Biochemist: The target is a bacterial pyridoxamine 5'-phosphate oxidase N-terminal domain-containing protein.

Target sequence: MSETVKKCLETEGKTSMLATSDKSGKVNVAMFGSLMLVDDSSVLVMLGDNRSFSNLKENPQAACIITLPGKGGMATQGCRLYMKVRTIQEEGEKFKEVKEKIRAKIGGGADMLMHLVMFDIVEARPILDLGQGI

Starting minibinder: MSEEERELEEAFGRLVAYARILLAAAPDLGKDGEIIRRVVAEAFDDLARILRGEEGPTLREFLAAVQKYEFELKFAVDNTVTDPPPRRR

Backbone model:
């Protein structure tokens, strides 16, 4: 995993949007704030019972864009991640541990989070992709 | 007006806006609606507690508290209002 991707995942104040689709290809885009690094090739998110999760049950493919605070336009820092669902957990010690970490950041709204979704990172791209890599 | 005073007014305005959106949505969200009402109530309870402290907060301290709850309520909006579940039909 590149240092740029790690920076995107670890920076406080990042803005993250998750893209999903159903099996027919109907797309959805939503803000989400619980994306966390697991290891060099995987990330996780916790989702409630929402359209993003409904889509992921039908289609494991997802993408996210992460932008960092600061200059905008062509100077926008961040990354794009293309991801595929590996596992979904709804109970257990890992689920509880992650939920409590998120509760510490976002408060009692964490009680709406019902699904721990682990993603494999399939590809990462810079925000402005001129072929330079990431 | 100082930069901190402007920041406080803007953050508090957004906090109130998120609270309004959440409370308007809560009746239609079942269990999540109950969680939402609790989250909003706890935010305002804590802000009141901070203001009632013996010496009270500095402006900077109160701004930080408002921004914390603004962030928490925004998360709840994003999870319920902006990405609602599919219709059940």
């Amino acid at each position: 995993m590149s240092e740029t991707v790690k920076k995107c995942l670890e920076t406080e104040g990042k803005t993250s949007m998750l893209a999903t689709s159903d099996k027919s290809g109907k797309v959805n885009v939503a803000m989400f704030g619980s994306l966390m690094l697991v290891d060099d090739s995987s990330v996780l998110v916790m989702l409630g019972d929402n359209r993003s999760f409904s889509n992921l049950k039908e289609n494991p493919q997802a993408a996210c864009i992460i932008t960092l605070p600061g200059k905008g336009g062509m100077a926008t820092q961040g990354c794009r991640l293309y991801m595929k669902v590996r596992t979904i957990q709804e109970e257990g010690e890992k689920f509880k541990e992650v939920k409590e970490k998120i509760r510490a950041k976002i408060g009692g709204g964490a009680d709406m989070l019902m699904h721990l979704v682990m993603f494999d990172i399939v590809e990462a791209r810079p925000i402005l992709d001129l072929g330079q890599g990431i | 007006m100082s930069e901190e005073e402007r920041e406080l007014e803007e953050a508090f305005g957004r906090l109130v806006a998120y609270a309004r959106i959440l409370l308007a949505a809560a009746p239609d969200l079942g269990k999540d609606g109950e969680i939402i009402r609790r989250v909003v109530a706890e935010a305002f309870d804590d802000l009141a507690r901070i203001l009632r402290g013996e010496e009270g907060p500095t402006l900077r301290e109160f701004l930080a508290a408002v921004q914390k709850y603004e962030f928490e309520l925004k998360f709840a909006v994003d999870n319920t209002v902006t990405d609602p579940p599919p219709r059940r039909r």

Structural biologist: Every structure and outcome here is computed, and none is measured.

Biochemist: Does p.Asp83Asn undermine the starting binder's hold on the target?

Structural biologist: No, it is predicted to build on it, and this design becomes the template for further substitutions. In the binder's tail loop, Asp83 hydrogen-bonds to target Asn28, Asn50 and Ser52. Asn83 keeps the side-chain bonds to Asn28 and Ser52, still rests against Ala30 and Asn50, and takes over Pro84's backbone bond with target Arg51. A neutral amide may be easier to shield from water here than a charge.

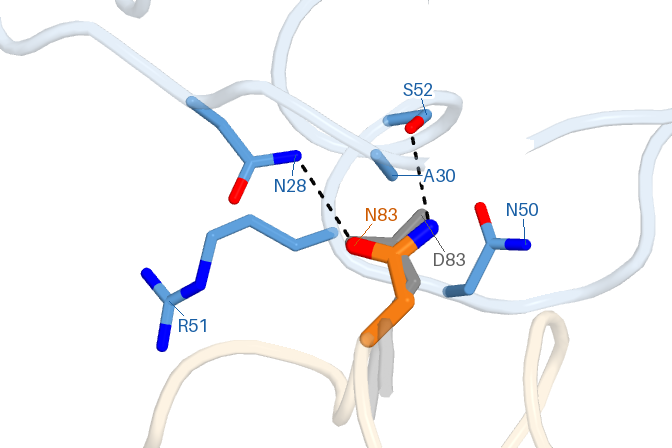
Binder substitution p.Asp83Asn beside target Asn28, Asn50, Arg51 and Ser52, with the old side chain gray, the new one orange and target residues blue. Throughout, dashed lines are the polar contacts of just the one model drawn; the text follows the consensus of the predictions, so the two can differ.

Biochemist: Is the design with p.Asp32Ala, p.Ile35Val and p.Ala76Asn the better binder?

Structural biologist: No, it is predicted to be far worse. In the template, Asp32 and Ile35 of helix 2 lie against target Met112, Ile35 also meets Asp111, and Ala76 of helix 3 grazes Met112. The new design cannot be placed reliably on the target, so I can't single out a cause.

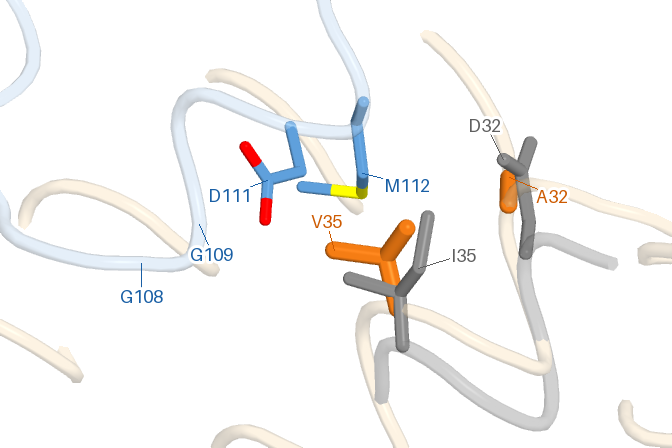
Substitutions p.Ile35Val and p.Asp32Ala near target Asp111 and Met112.

Biochemist: Tell me if combining p.Ile35Ala, p.Phe75Leu and p.Asn79Glu compromises binding.

Structural biologist: Yes, predicted binding is severely compromised. Besides Ile35's contacts, the template has helix 3 residues Phe75 against target Ile106 and Leu113, and Asn79 hydrogen-bonded to Asn50. Again, no trustworthy arrangement emerges. Shrinking hydrophobic side chains could be responsible, but the substitutions can't be separated.

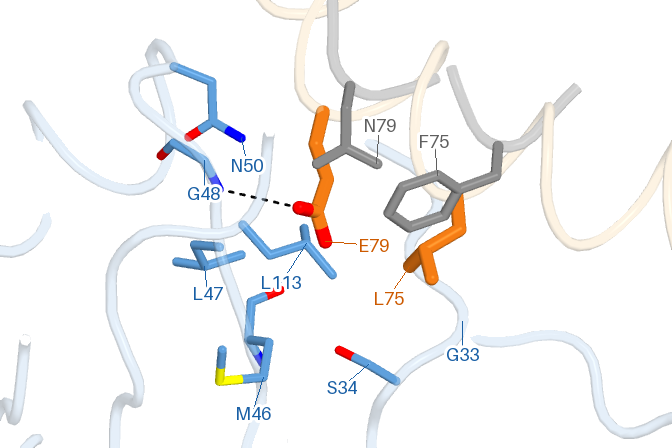
Substitutions p.Asn79Glu and p.Phe75Leu near target Gly48, Asn50 and Leu113.

Biochemist: Does binding get worse or better with p.Phe75Tyr?

Structural biologist: Worse, most likely. Tyrosine adds a hydroxyl to the ring, keeps the contacts with target Ile106 and Leu113, and also reaches Gly33. Binder Pro84 even regains its backbone bond with Arg51. The contacts don't explain the decline, and the template keeps Phe75.

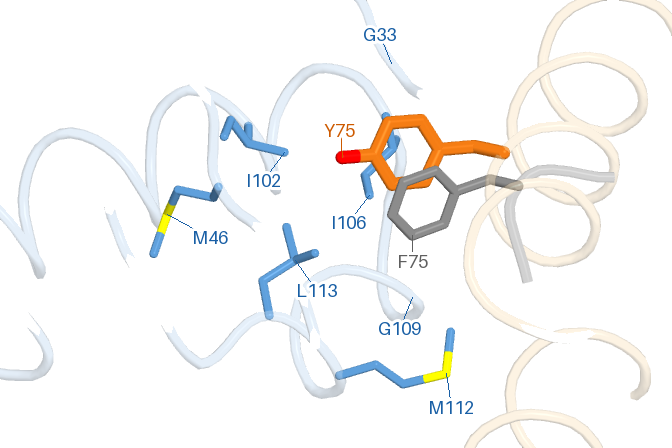
Substitution p.Phe75Tyr among target Gly33, Ile106 and Leu113.

Biochemist: Would you keep p.Asp32Asn or drop it?

Structural biologist: Drop it; predicted binding suffers. The substitution removes a negative charge from helix 2 with little change in shape. Both side chains lie against target Met112, so the contacts offer no reason.

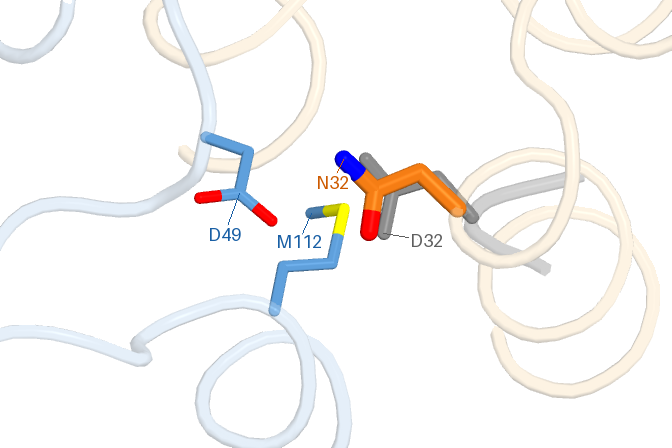
Substitution p.Asp32Asn near target Asp49 and Met112.

Biochemist: Does p.Glu9Arg with p.Asn79Glu undermine what the template does well?

Structural biologist: No, it keeps pace in the predictions, and the template stands. Position 9, in helix 1, has no lasting target contact with either charge. Glu79 preserves Asn79's hydrogen bond to target Asn50, whose amide can donate to either side chain. Binder Glu72 also picks up a contact with target Gly107.

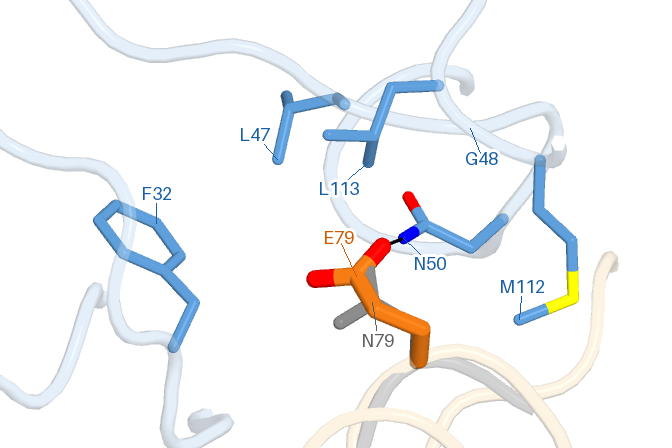
Substitution p.Asn79Glu near target Gly48 and Asn50.

Biochemist: Is p.Glu72Pro predicted to make a better binder?

Structural biologist: No, a worse one. Proline touches target Ile106 as glutamate does, and binder Phe75 gains a contact with Gly33. But proline lacks the backbone hydrogen that helices rely on, so it may strain helix 3.

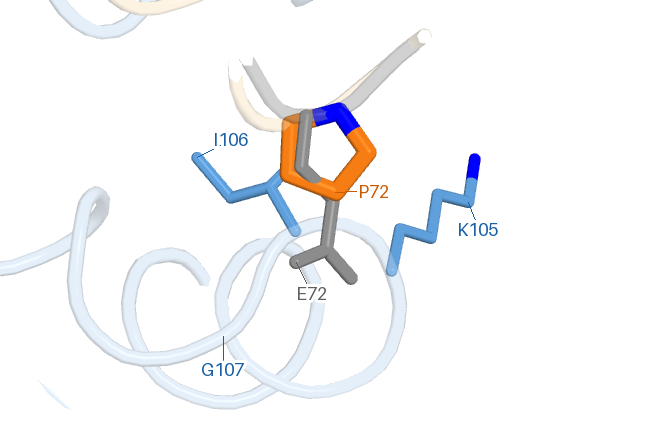
Substitution p.Glu72Pro beside target Lys105, Ile106 and Gly107.

Biochemist: Tell me if p.Glu72Pro together with p.Phe75Met compromises binding.

Structural biologist: Yes, heavily, by prediction. Pro72 still meets target Ile106, but Met75 lies against Gly33 and gives up the ring's contacts with Ile106 and Leu113. The setback exceeds that of proline alone, suggesting that a flexible methionine covers this hydrophobic patch less well than an aromatic ring.

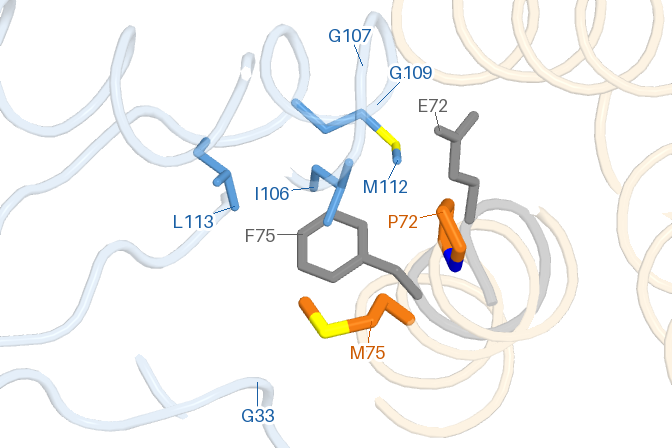
Substitutions p.Phe75Met and p.Glu72Pro near target Gly33, Ile106 and Leu113.

Biochemist: Which way does binding go with p.Val39Ile, p.Ala76Ser and p.Pro86Glu?

Structural biologist: Much worse, most likely. In helix 2, Ile39 extends valine's contact with target Gly108 to Gly109, while Ser76 only brushes Gly109 and Met112. In the tail, Pro86's packing against target Arg51 and Ser54 gives way to a salt bridge from Glu86 to Arg51. Binder Ile36 and Phe75 gain contacts with Met112 and Gly33, respectively. Losing proline's rigidity or crowding the glycines might outweigh these gains, but neither is isolated.

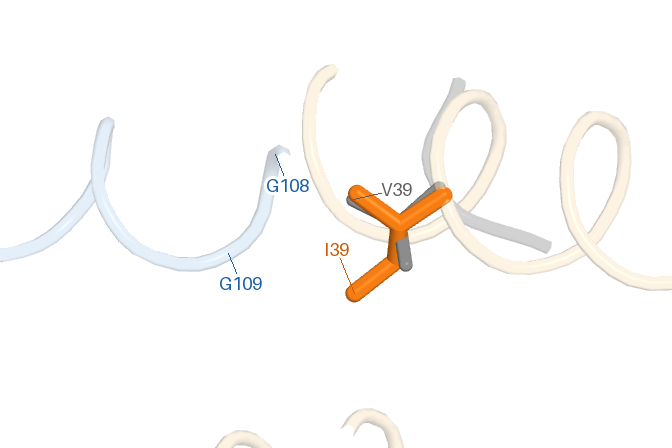
Substitution p.Val39Ile facing target Gly108 and Gly109.

Biochemist: Keep or drop p.Phe71Glu?

Structural biologist: Drop it; modelled binding weakens. Phe71 in helix 3 leans on target Ile106, whereas glutamate finds no stable partner. A charged side chain is presumably a poor match for that hydrocarbon surface.

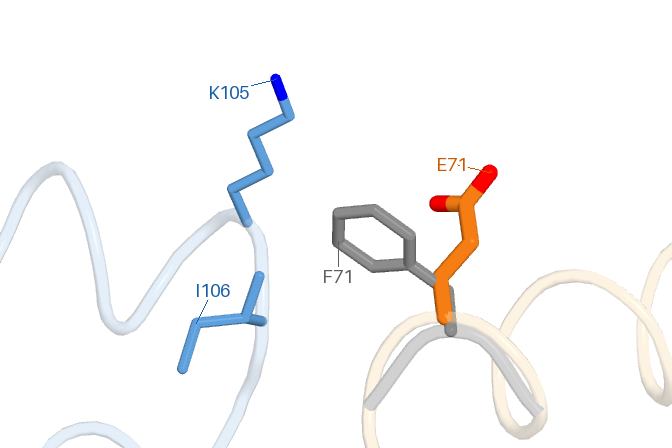
Substitution p.Phe71Glu near target Lys105 and Ile106.

Biochemist: Do p.Asp32Asn, p.Glu72Gln and p.Asn79Glu together undermine the template?

Structural biologist: No, they build on its predicted binding, and all three enter the template. Asn32 and Gln72 retain the contacts with target Met112 and Ile106, respectively, and binder Ile36 gains one with Met112. The longer Glu79 keeps the bond to target Asn50 and adds one to the backbone of Gly48. That may help, but Glu79 brings no gain when paired with Arg9, and Asn32 alone is unfavorable, so the credit belongs to the combination.

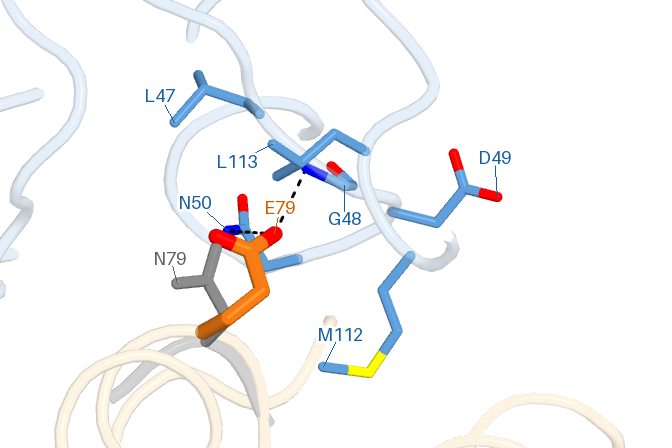
Substitution p.Asn79Glu beside target Gly48, Asp49 and Asn50.

Biochemist: Is the p.Gln67Arg design the better binder?

Structural biologist: No, it is predicted to be comparable. Neither side chain at this helix 3 position engages the target consistently, so the added charge probably has little to act on. Gln67 stays.

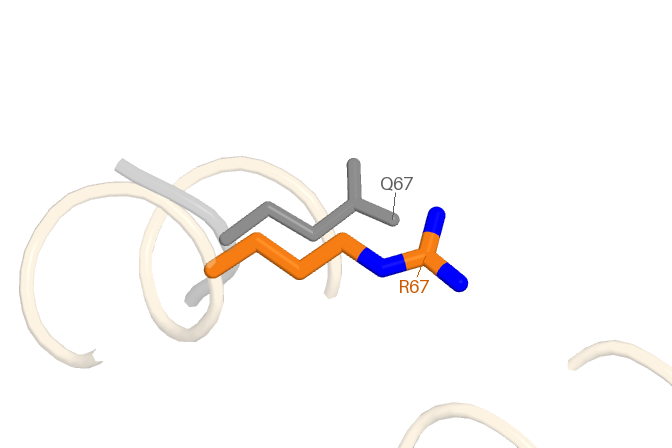
Substitution p.Gln67Arg, with no target residue close enough to be drawn.

Biochemist: Tell me if p.Asn83Ser compromises binding.

Structural biologist: Yes, predicted binding falls sharply. Serine only skims target Asn28, Ala30, Asn50, Arg51 and Ser52, losing asparagine's hydrogen bonds, and binder Pro85 loses its contact with Asn50. Serine is polar, but seems too short to anchor the tail.

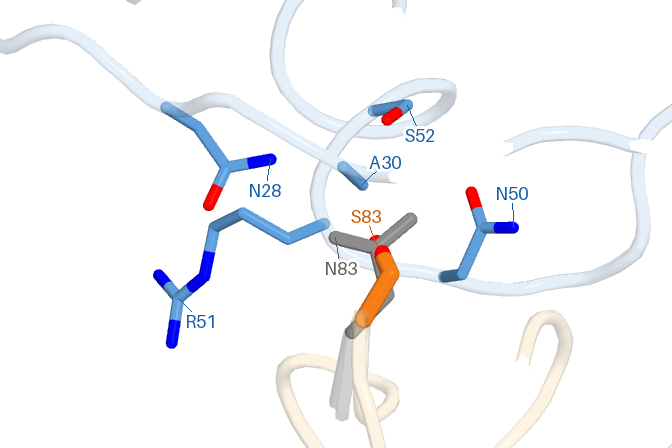
Substitution p.Asn83Ser among target Asn28, Asn50, Arg51 and Ser52.

Biochemist: Does binding get worse or better with p.Ala41Gln and p.Phe75Tyr?

Structural biologist: Better, most likely, and both join the template. Position 41 in helix 2 makes no persistent target contact before or after. Tyr75 keeps the ring against target Gly33 and Ile106 but leaves Leu113, which binder Glu79 now touches. Tyrosine alone is unfavorable in the earlier template, so the gain could reflect its new neighbors, an indirect effect of Gln41, or both.

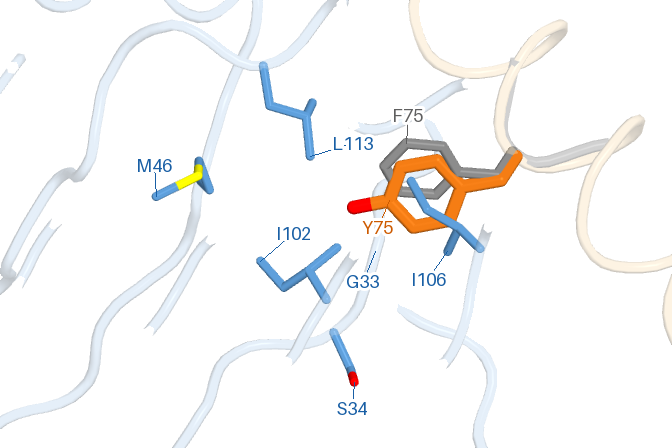
Substitution p.Phe75Tyr near target Gly33, Ile106 and Leu113.

Biochemist: Would you keep p.Ile35Gln or drop it?

Structural biologist: Drop it; predicted binding suffers badly. Glutamine still lies against target Asp111 and Met112 and adds a hydrogen bond to the Gly108 backbone. However, binder Arg38 loses its salt bridge to Asp111, and Pro84 loses a hydrogen bond to the Arg51 backbone. Isoleucine's branched, hydrophobic shape may seat helix 2 in a way that a flexible polar chain cannot.

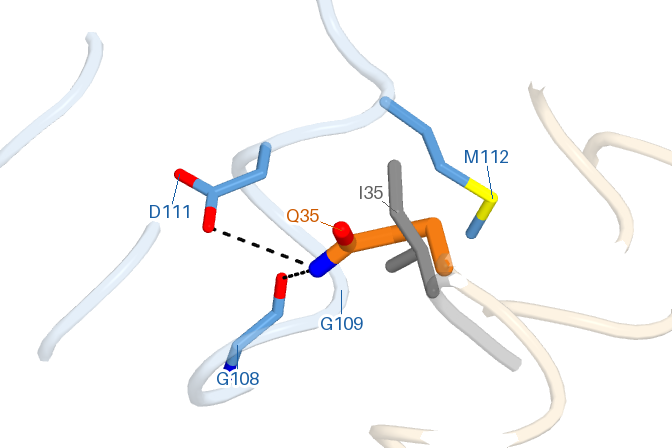
Substitution p.Ile35Gln beside target Gly108, Asp111 and Met112.

Biochemist: Does p.Asn83Asp undermine the template's hold?

Structural biologist: Yes, it is predicted to undermine it greatly. Aspartate keeps the bonds to target Asn28, Arg51 and Ser52, adds one to the Ser52 backbone and lies against Arg51, while binder Pro84 changes how it bonds to Arg51. Those contacts don't account for the loss. Still, asparagine outperforms aspartate in both backgrounds, which suggests a cost to enclosing a charge here.

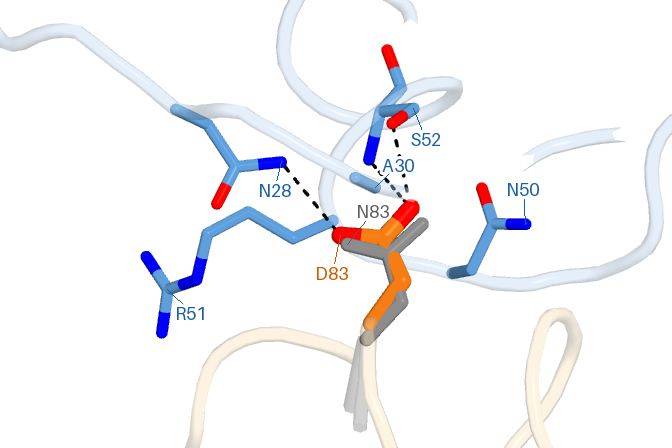
Substitution p.Asn83Asp among target Asn28, Asn50, Arg51 and Ser52.

Biochemist: Which design is best overall?

Structural biologist: The one carrying p.Asp32Asn, p.Ala41Gln, p.Glu72Gln, p.Phe75Tyr, p.Asn79Glu and p.Asp83Asn. It is predicted to bind far better than the start, with a confidently modelled interface.

Final sequence: MSEEERELEEAFGRLVAYARILLAAAPDLGKNGEIIRRVVQEAFDDLARILRGEEGPTLREFLAAVQKYEFQLKYAVDETVTNPPPRRR

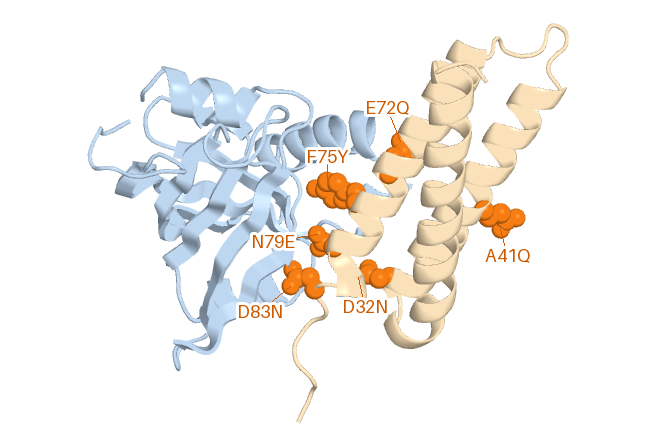
The whole final complex, with the target pale blue, the binder pale orange and side chains that differ from the start as orange spheres.

Biochemist: What does this target want from a binder?

Structural biologist: The predictions favor hydrophobic packing from helices 2 and 3, joined to a hydrogen-bonded tail. On helix 2, Ile35 and Ile36 cover target Met112, Val39 meets Gly108, and Arg38 pairs with Asp111. On helix 3, aromatic rings at 71 and 75 cover target Ile106, with the choice of phenylalanine or tyrosine at 75 depending on the rest of the design. Asn32, Gln72 and Glu79 are favored as a set; in the final model, Gln72 bonds to the target's Lys105 backbone, and Glu79 to Gly48 and Asn50.

In the tail, the clearest preference is a neutral amide at 83, bonded to target Asn28 and Ser52, followed by prolines lying along Asn50, Arg51 and Ser54. The predictions argue against aspartate or serine at 83, glutamine at 35, glutamate at 71, proline at 72 and probably methionine at 75. They also caution against adding a hydrogen bond or salt bridge at the expense of existing contacts.